# Fitting a helical minibinder to an ABC transporter substrate-binding protein

How does a binder grip a surface that offers bare backbone in one place and bulky rings in another? This site, on an ABC transporter substrate-binding protein from Pseudomonadota, combines glycine-rich stretches, a pair of prolines, aromatic side chains and scattered charges. A partner must cover the nonpolar parts while compensating any polar groups that it separates from water.

The target sequence, possibly one domain of the protein: MSLGAVMVPASSPIKTLADLKGRKLAVAGGAIDKSWLLLQASMKQDGIDLKSEATIAYGAPPLIAAKALDGEMEASLNFWNFCAQLEAKGFRRLAGIED

The starting binder, 94 residues long: SLFELRDAITDAFEDGARSIKKGSENGLMAKAVASAAKKASKLIKAFRDVIENDDSLDDELRDDARLLLINYQYQYKAFVESPEEFAEYVKRMQ

This is the structural model for those sequences.
């Protein structure tokens, strides 16, 4: 059961995790966050080095949520509370992060 | 170690999630929240102590851990203050 998720705007052309290549991804929790490390490992199994192939910004959860709402970042990885807030504003859940 | 505590905190939030979902179904939510909060708080405190006191951490790793600590503090706050919203979220993820 995942408490974090990658979220994108409803109108986003991003449909799968592979579409994150070349995109701006905001990550709550920073470089050593477990959900972020698990996402990187999952994408690496699919031949994608997400850390080097996307533009990554780290920050505290409310800052990351604000950047998603502003459209500054094309995708965001945050925890359940902020994911629910984004969903309430029409964002889509692209993928949950499994443990 | 720092990474062992990170893994333990992640597990505590996930275990807490399962307990709160179950508690929302059987009327024991307050007990589930109190138990999960106590465990998470203890581990987060230990994580902070490592950040502050473990001289083997280089500056970059210590800064990364500080940002992660902030993330844990926000998760803890949401968990304790909004357990009903949490239970609803977990139910949607089934």
């Amino acid at each position: 059961m995942s408490l974090g998720a990658v979220m994108v705007p409803a109108s986003s052309p991003i449909k799968t995790l592979a579409d994150l290549k070349g995109r701006k991804l905001a990550v709550a929790g920073g470089a050593i966050d477990k959900s972020w490390l698990l996402l990187q490992a999952s994408m690496k199994q699919d031949g994608i080095d997400l850390k080097s192939e996307a533009t990554i910004a780290y920050g505290a959860p409310p800052l990351i949520a604000a950047k998603a709402l502003d459209g500054e970042m094309e995708a965001s990885l945050n925890f359940w509370n902020f994911c629910a807030q984004l969903e309430a504003k029409g964002f889509r859940r692209l993928a949950g992060i499994e443990d | 170690s720092l990474f062992e505590l990170r893994d333990a905190i992640t597990d505590a939030f996930e275990d807490g999630a399962r307990s709160i979902k179950k508690g929302s179904e059987n009327g024991l939510m307050a007990k589930a929240v109190a138990s999960a909060a106590k465990k998470a708080s203890k581990l987060i405190k230990a994580f902070r102590d490592v950040i502050e006191n473990d001289d083997s951490l280089d500056d970059e790793l210590r800064d990364d851990a500080r940002l992660l600590l902030i993330n844990y503090q926000y998760q803890y706050k949401a968990f304790v203050e909004s357990p009903e919203e949490f239970a609803e979220y977990v139910k949607r993820m089934q």

All structures and binding effects described here are computed, and none has been measured. Each trial applies one or more substitutions to the incumbent, the best design so far.

## 1. Leu68Tyr

Leu68, in the binder's third helix, lies against target Gly29, Ile32 and Asp33. Replacing it with tyrosine is predicted to be very harmful, and the starting design remains the incumbent.

The tyrosine reaches target Phe79 and hydrogen-bonds to target Asp33 and the Lys34 backbone. However, it leaves target Ile32, the binder shifts, and binder Asp7 and Thr10 lose target Lys34. The larger ring probably gains its contacts by displacing better ones.

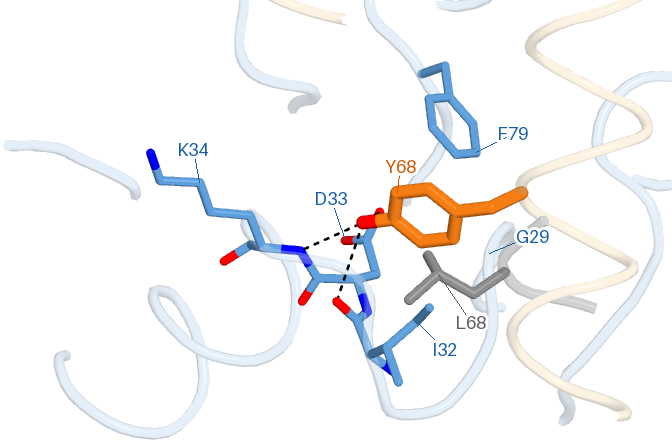
Leu68Tyr, with the old side chain gray, the new one orange, and target Gly29, Ile32, Asp33, Lys34 and Phe79 blue. Throughout, dashed lines are the polar contacts of just the one model drawn; some don't hold up in repeat predictions, and the text doesn't count them.

## 2. Glu14Arg + Leu67Tyr

In the binder's first helix, Glu14 sits near the like charge of target Asp99; in its third, Leu67 covers target Gly29, Gly30, Tyr58, Gly59 and Ala60. The pair is predicted to be strongly harmful and is dropped.

Arg14 forms a salt bridge with target Asp99, and Tyr67 hydrogen-bonds to the backbone of target Gly59 and Ala60. Packing on that alanine disappears, as does binder Leu61's contact with target Ile32. The polar gains may not repay the poorer nonpolar fit.

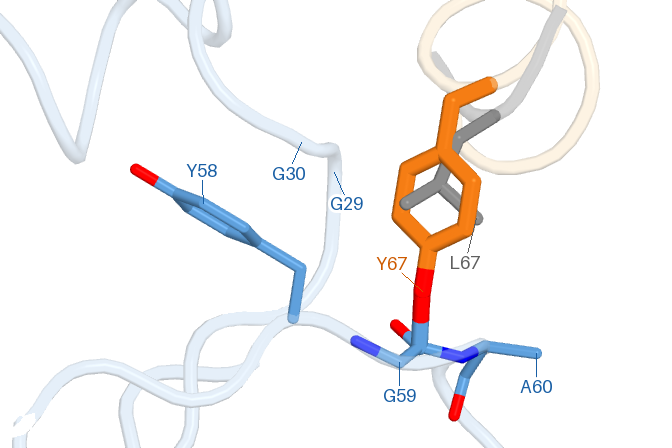
Leu67Tyr beside target Gly29, Gly30, Tyr58, Gly59 and Ala60.

## 3. Tyr74Glu

Binder Tyr74, in the third helix, rests on target Pro61, Pro62 and Phe79. Glutamate here is predicted to be harmful, so tyrosine stays.

Glu74 keeps both prolines but loses the phenylalanine. Proline rings pack well against aromatic faces, and a carboxylate is costly to take out of water, which likely explains the preference.

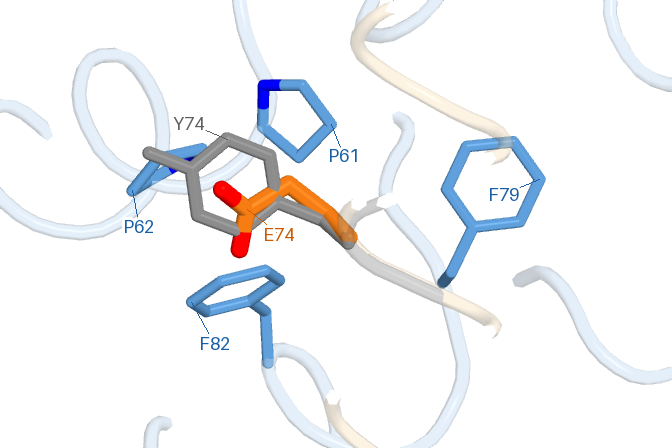
Tyr74Glu with target Pro61, Pro62, Phe79 and Phe82.

## 4. Phe86Arg + Met93Phe

On the binder's fourth helix, Phe86 contacts target Leu3 and Trp80, while Met93 meets target Arg93. The combination is predicted to be very harmful and is set aside.

Arg86 finds no lasting partner, Phe93 only grazes target Trp80, and binder Val90 leaves target Met1. New hydrogen bonds elsewhere apparently cannot replace this packing, though the damage cannot be assigned to either substitution alone.

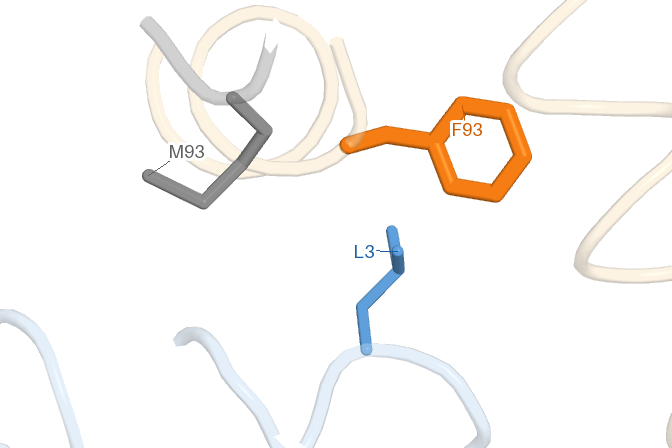
Met93Phe near target Leu3, with the old binder laid onto the new pose.

## 5. Glu85Lys + Met93Asn

Binder Glu85, also in the fourth helix, merely brushes target Trp80 and Asn81, and Met93 lies against target Arg93. These substitutions are predicted to be helpful, and both enter the new incumbent.

Lys85 packs against target Trp80 and hydrogen-bonds to target Asn81, Asn93 retains the arginine contact, and binder Ala78 gains target Phe79. Lysine plausibly suits this spot by offering a hydrocarbon stem to the ring and a donor to the amide, but either substitution could supply the benefit.

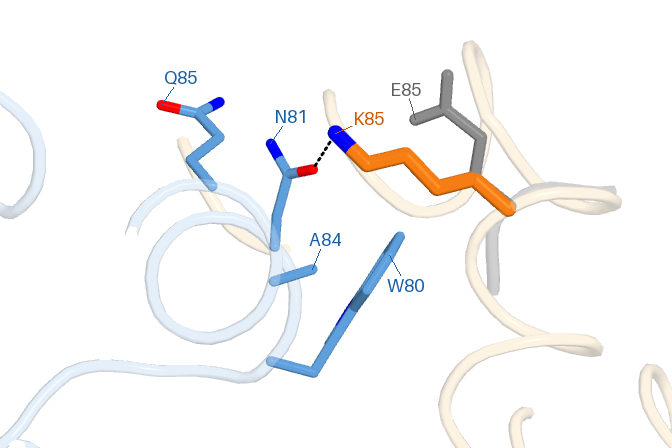
Glu85Lys with target Trp80, Asn81, Ala84 and Gln85.

## 6. Leu67Phe + Arg92Leu

Binder Leu67 covers the target's glycine-rich patch, and Arg92, in the fourth helix, forms a salt bridge with target Glu87. Changing both is predicted to be severely harmful; the incumbent stands.

Phe67 misses target Ala60, Leu92 makes no stable contact, and binder Lys85 slips off target Trp80. The lost charge pair and an ill-fitting flat ring are both plausible causes.

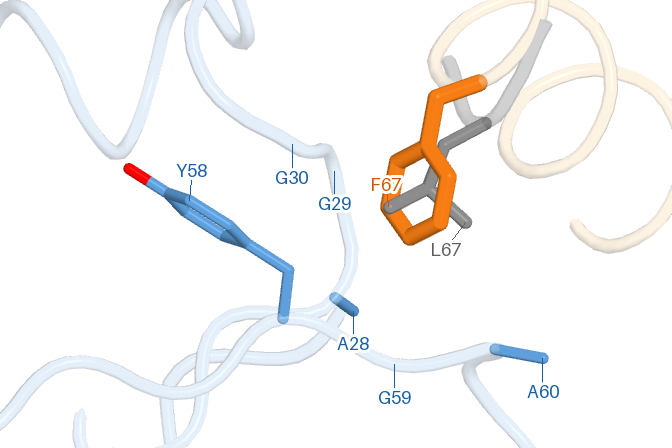
Leu67Phe against target Ala28, Gly29, Gly30, Tyr58, Gly59 and Ala60.

## 7. Asp7Gln + Tyr89His

Asp7, in the binder's first helix, pairs with target Lys34. Tyr89, in the fourth, touches target Trp80 and Cys83 and hydrogen-bonds to target Arg93. The substitutions are predicted to be very harmful, and neither is kept.

The variant cannot be placed reliably on the target, so its contacts are unknown. Removing a charge and shrinking a ring may loosen two separate attachments at once.

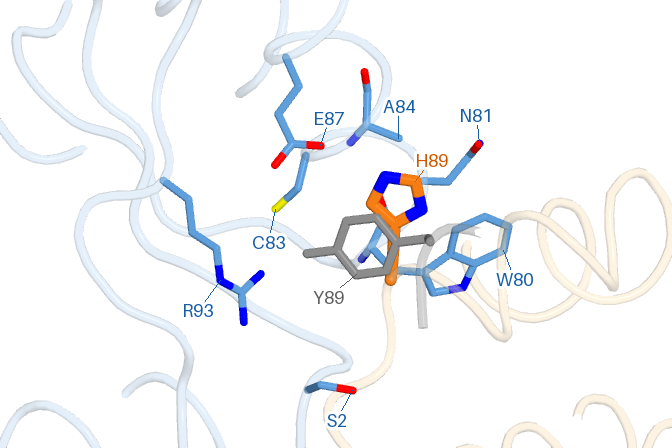
Tyr89His near target Trp80, Cys83 and Arg93, with the variant laid onto the earlier design's pose.

## 8. Arg6Tyr + Val90Leu

Binder Arg6, in the first helix, hydrogen-bonds to the backbone of target Ile32; Val90, in the fourth, has no steady partner in this incumbent. Predicted to be strongly harmful, the pair is discarded.

Tyr6 bonds to the backbone of target Ile32 and Lys34, and Leu90 reaches target Met1. Yet binder Asp7 loses its salt bridge, and binder Leu61 and Leu68 lose some packing. The new ring, lying against target Lys34, may disturb the arrangement around it.

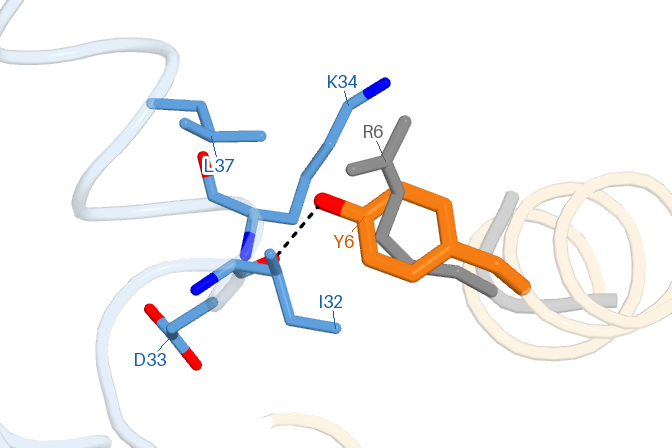
Arg6Tyr with target Ile32, Asp33, Lys34 and Leu37.

## 9. Asp7Trp + Glu14Ala

Of these two acids on the binder's first helix, Asp7 pairs with target Lys34 and Glu14 lies near target Asp99. Their joint replacement is predicted to be very harmful and goes no further.

Trp7 leans on the lysine, while Ala14 has no persistent contact. Any relief of like-charge repulsion seems too small to offset the lost salt bridge, although the two effects are not separated.

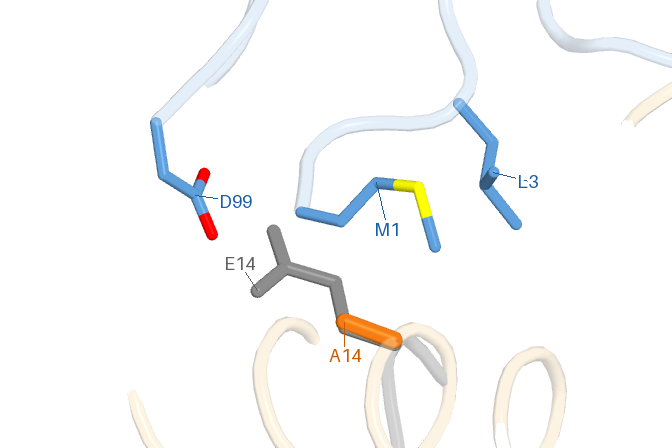
Glu14Ala with target Met1, Leu3 and Asp99.

## 10. Ala17Met + Tyr89Trp

Binder Ala17, in the first helix, touches target Leu3, and Tyr89 engages target Trp80, Cys83 and Arg93. Enlarging both is predicted to be harmless but no real gain, so the incumbent is retained.

Met17 spreads over the target's first three residues, and Trp89 adds target Gly4, Ala5 and Ala84. Meanwhile the hydrogen bond to target Arg93 goes, and binder Lys85 and Phe86 each lose a packing partner. Gains and losses probably cancel.

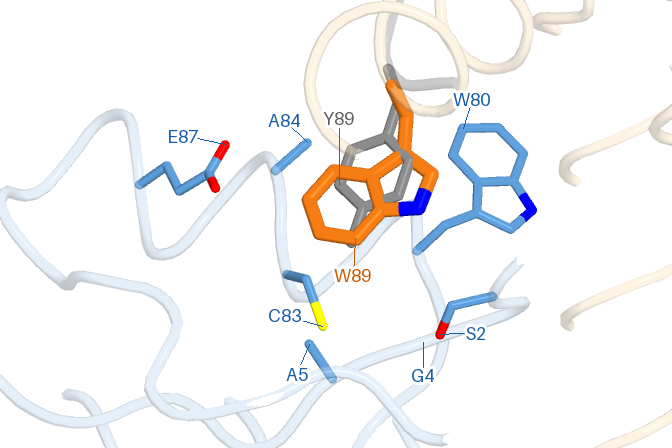
Tyr89Trp among target Gly4, Ala5, Trp80, Cys83 and Ala84.

## 11. Arg92Lys

Binder Arg92 makes the salt bridge to target Glu87. Lysine is predicted to be harmless, leaving the design about level, and is not adopted.

Lys92 preserves the bridge. This suggests that a positive charge on a long side chain serves here without the particular geometry of arginine.

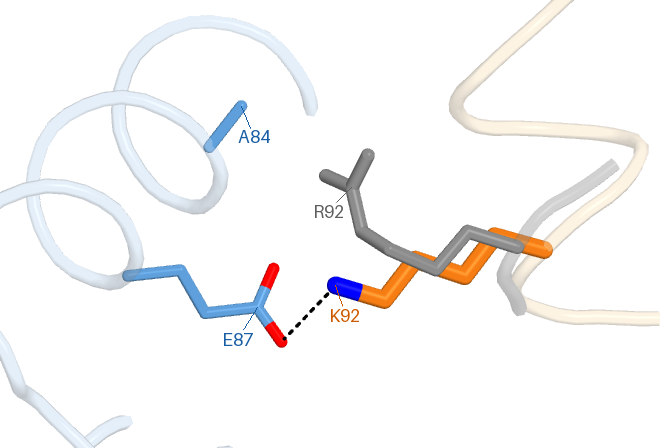
Arg92Lys beside target Ala84 and Glu87.

## 12. Arg6Gln + Leu67Asn

Binder Arg6 bonds to the backbone of target Ile32, while Leu67 spans the glycine-rich patch. Placing amides at both positions is predicted to be severely harmful, and the incumbent holds.

No dependable model of the complex emerges, so contacts cannot explain the result. Asparagine is close to leucine in size but much more polar, and may be a poor cover for this surface; the shorter, neutral Gln6 could also contribute.

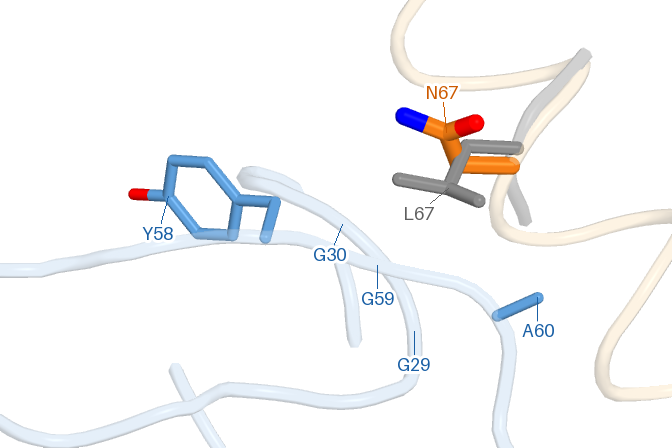
Leu67Asn with target Gly29, Gly30, Tyr58, Gly59 and Ala60.

## 13. Asp7Trp + Tyr74Leu

Binder Asp7 pairs with target Lys34, and Tyr74 sits on target Pro61, Pro62 and Phe79. Together the substitutions are predicted to be very harmful, and both are abandoned.

Trp7 contacts target Lys34 and Leu37, while binder Asp11 and Glu14 take over pairing with the lysine. Leu74 keeps only target Pro62, and packing thins elsewhere along the third helix. Replacement salt bridges apparently cannot rescue that looser fit.

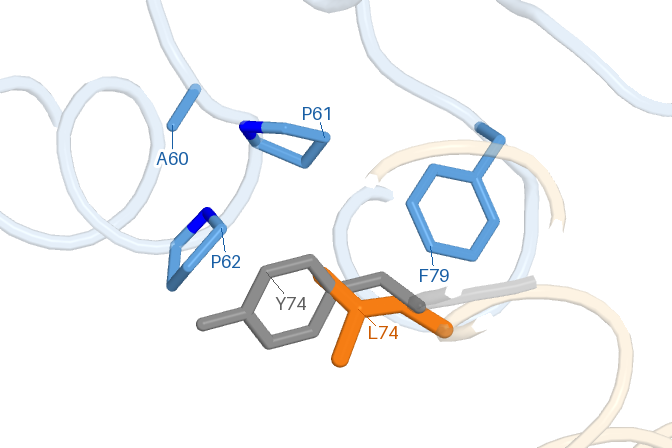
Tyr74Leu with target Ala60, Pro61, Pro62 and Phe79.

## 14. Ala78Asn + Phe79Met

In the third helix, binder Ala78 nestles against target Phe79, Trp80 and Asn81, while the binder's own Phe79 scarcely reaches target Trp80. This change is predicted to be strongly harmful and is rejected.

The variant's placement is too uncertain to reveal contacts. Asparagine may crowd a space suited to a methyl group, or losing the phenylalanine may unsettle the binder's own packing.

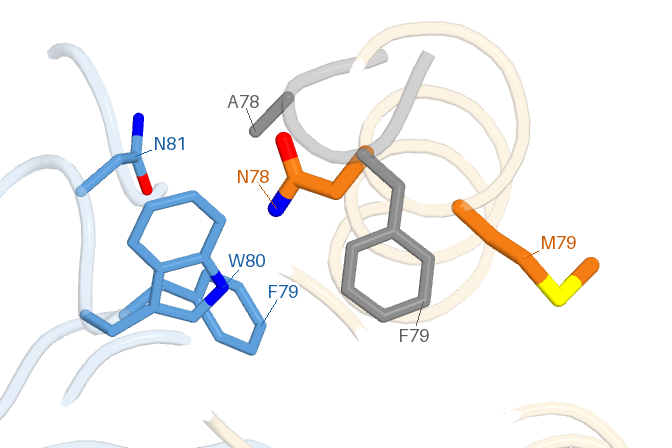
Ala78Asn + Phe79Met opposite target Phe79, Trp80 and Asn81.

## 15. Phe86Leu

Binder Phe86 touches target Leu3 and Trp80 from the fourth helix. Leucine is predicted to be helpful, and it joins Lys85 and Asn93 in the incumbent.

Leu86 keeps the tryptophan and gives up target Leu3, so the contacts alone do not explain the gain. A smaller side chain that is still hydrophobic may settle more easily here, whereas the arginine tried earlier holds neither partner.

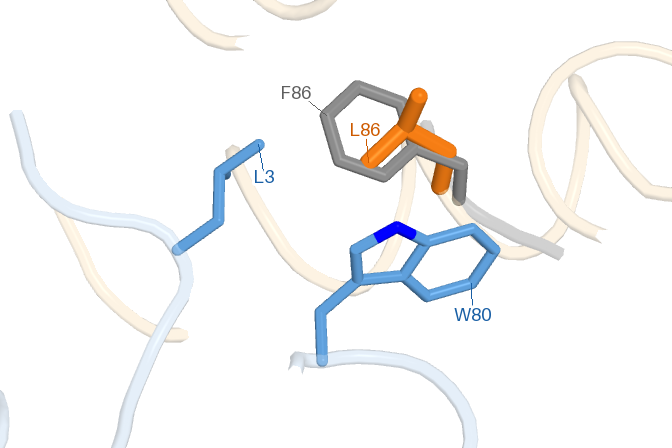
Phe86Leu with target Leu3 and Trp80.

## 16. Leu67Ile + Gln75Leu

On the binder's third helix, Leu67 covers the glycine-rich patch and Gln75 meets target Phe79. The pair is predicted to be very harmful, leaving the incumbent in place.

Leu75 still touches that phenylalanine, but binder Ala78 loses it, and Ile67 retains only target Gly29. Isoleucine branches closer to the backbone than leucine and probably cannot spread across the patch, although a cost from Leu75 is not excluded.

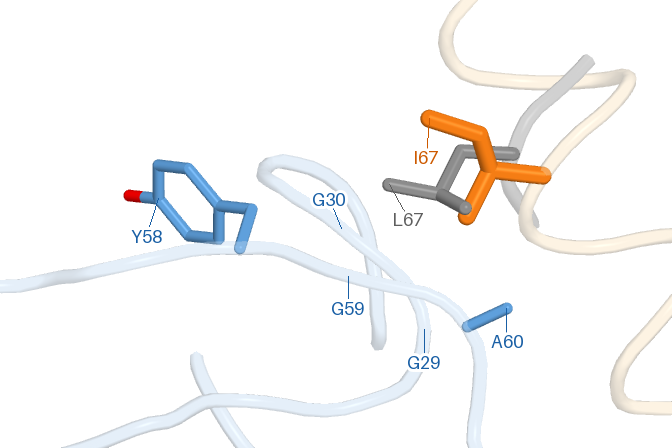
Leu67Ile beside target Gly29, Gly30, Tyr58, Gly59 and Ala60.

## 17. Val90Ile

In the present incumbent, binder Val90 rests on target Met1. Isoleucine is predicted to be harmless, with essentially no effect, and valine stays.

Ile90 makes the same contact. Its extra carbon seems to find nothing further to cover.

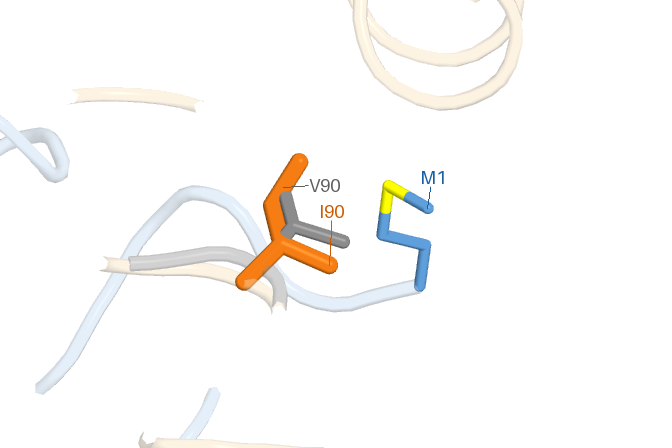
Val90Ile next to target Met1.

## 18. Val90Glu

Binder Val90, still against target Met1, now gives way to an acid. The substitution is predicted to be harmless but offers no advantage, so it is not carried forward.

Glu90 only skims target Met1 and Ser2. Binder Ala17 loses target Leu3, while binder Asn71 gains a hydrogen bond to target Asp33 and binder Tyr89 reaches target Ala84. Either these changes compensate or the methionine contact matters little.

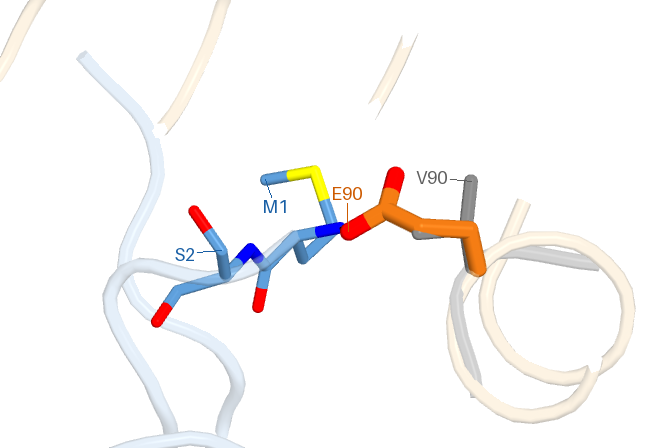
Val90Glu next to target Met1 and Ser2.

## The resulting design and what the target wants

The best design is the incumbent from trial 15, carrying Glu85Lys + Phe86Leu + Met93Asn. It is predicted to be far better than the start, and its interface is modelled with confidence.

Its sequence: SLFELRDAITDAFEDGARSIKKGSENGLMAKAVASAAKKASKLIKAFRDVIENDDSLDDELRDDARLLLINYQYQYKAFVESPEKLAEYVKRNQ

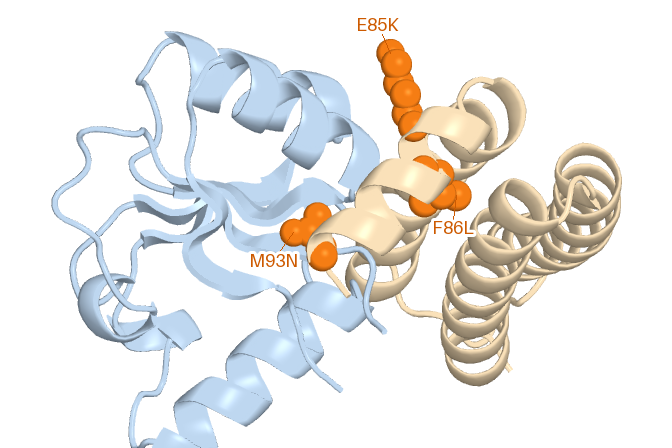
The final complex, with the target pale blue, the binder pale orange, and side chains that differ from the start as orange spheres.

The predictions favor a closely fitted, largely nonpolar third helix. Binder Leu68 suits target Gly29, Ile32 and Asp33 better than a bulky tyrosine does, and the ring of binder Tyr74 suits target Pro61, Pro62 and Phe79 better than an acid. Single substitutions support both preferences. Paired substitutions, which are weaker evidence, argue for keeping binder Leu67 over the glycine-rich patch and a small Ala78 against target Phe79, Trp80 and Asn81.

Around this center, the favored designs keep an acid at binder position 7 for target Lys34, arginine at 6 for the target's Ile32 backbone, and arginine or lysine at 92 for target Glu87. Target Trp80 is best served by binder Leu86, with tyrosine or tryptophan at 89, and binder Lys85 and Asn93 are favored as a pair. Binder position 90 tolerates both hydrophobic and acidic side chains.

The predictions disfavor variants with aromatic, polar or beta-branched replacements for binder Leu67, and those that acquire hydrogen bonds at the expense of established packing. On this surface, preserving the fit appears to matter more than adding contacts.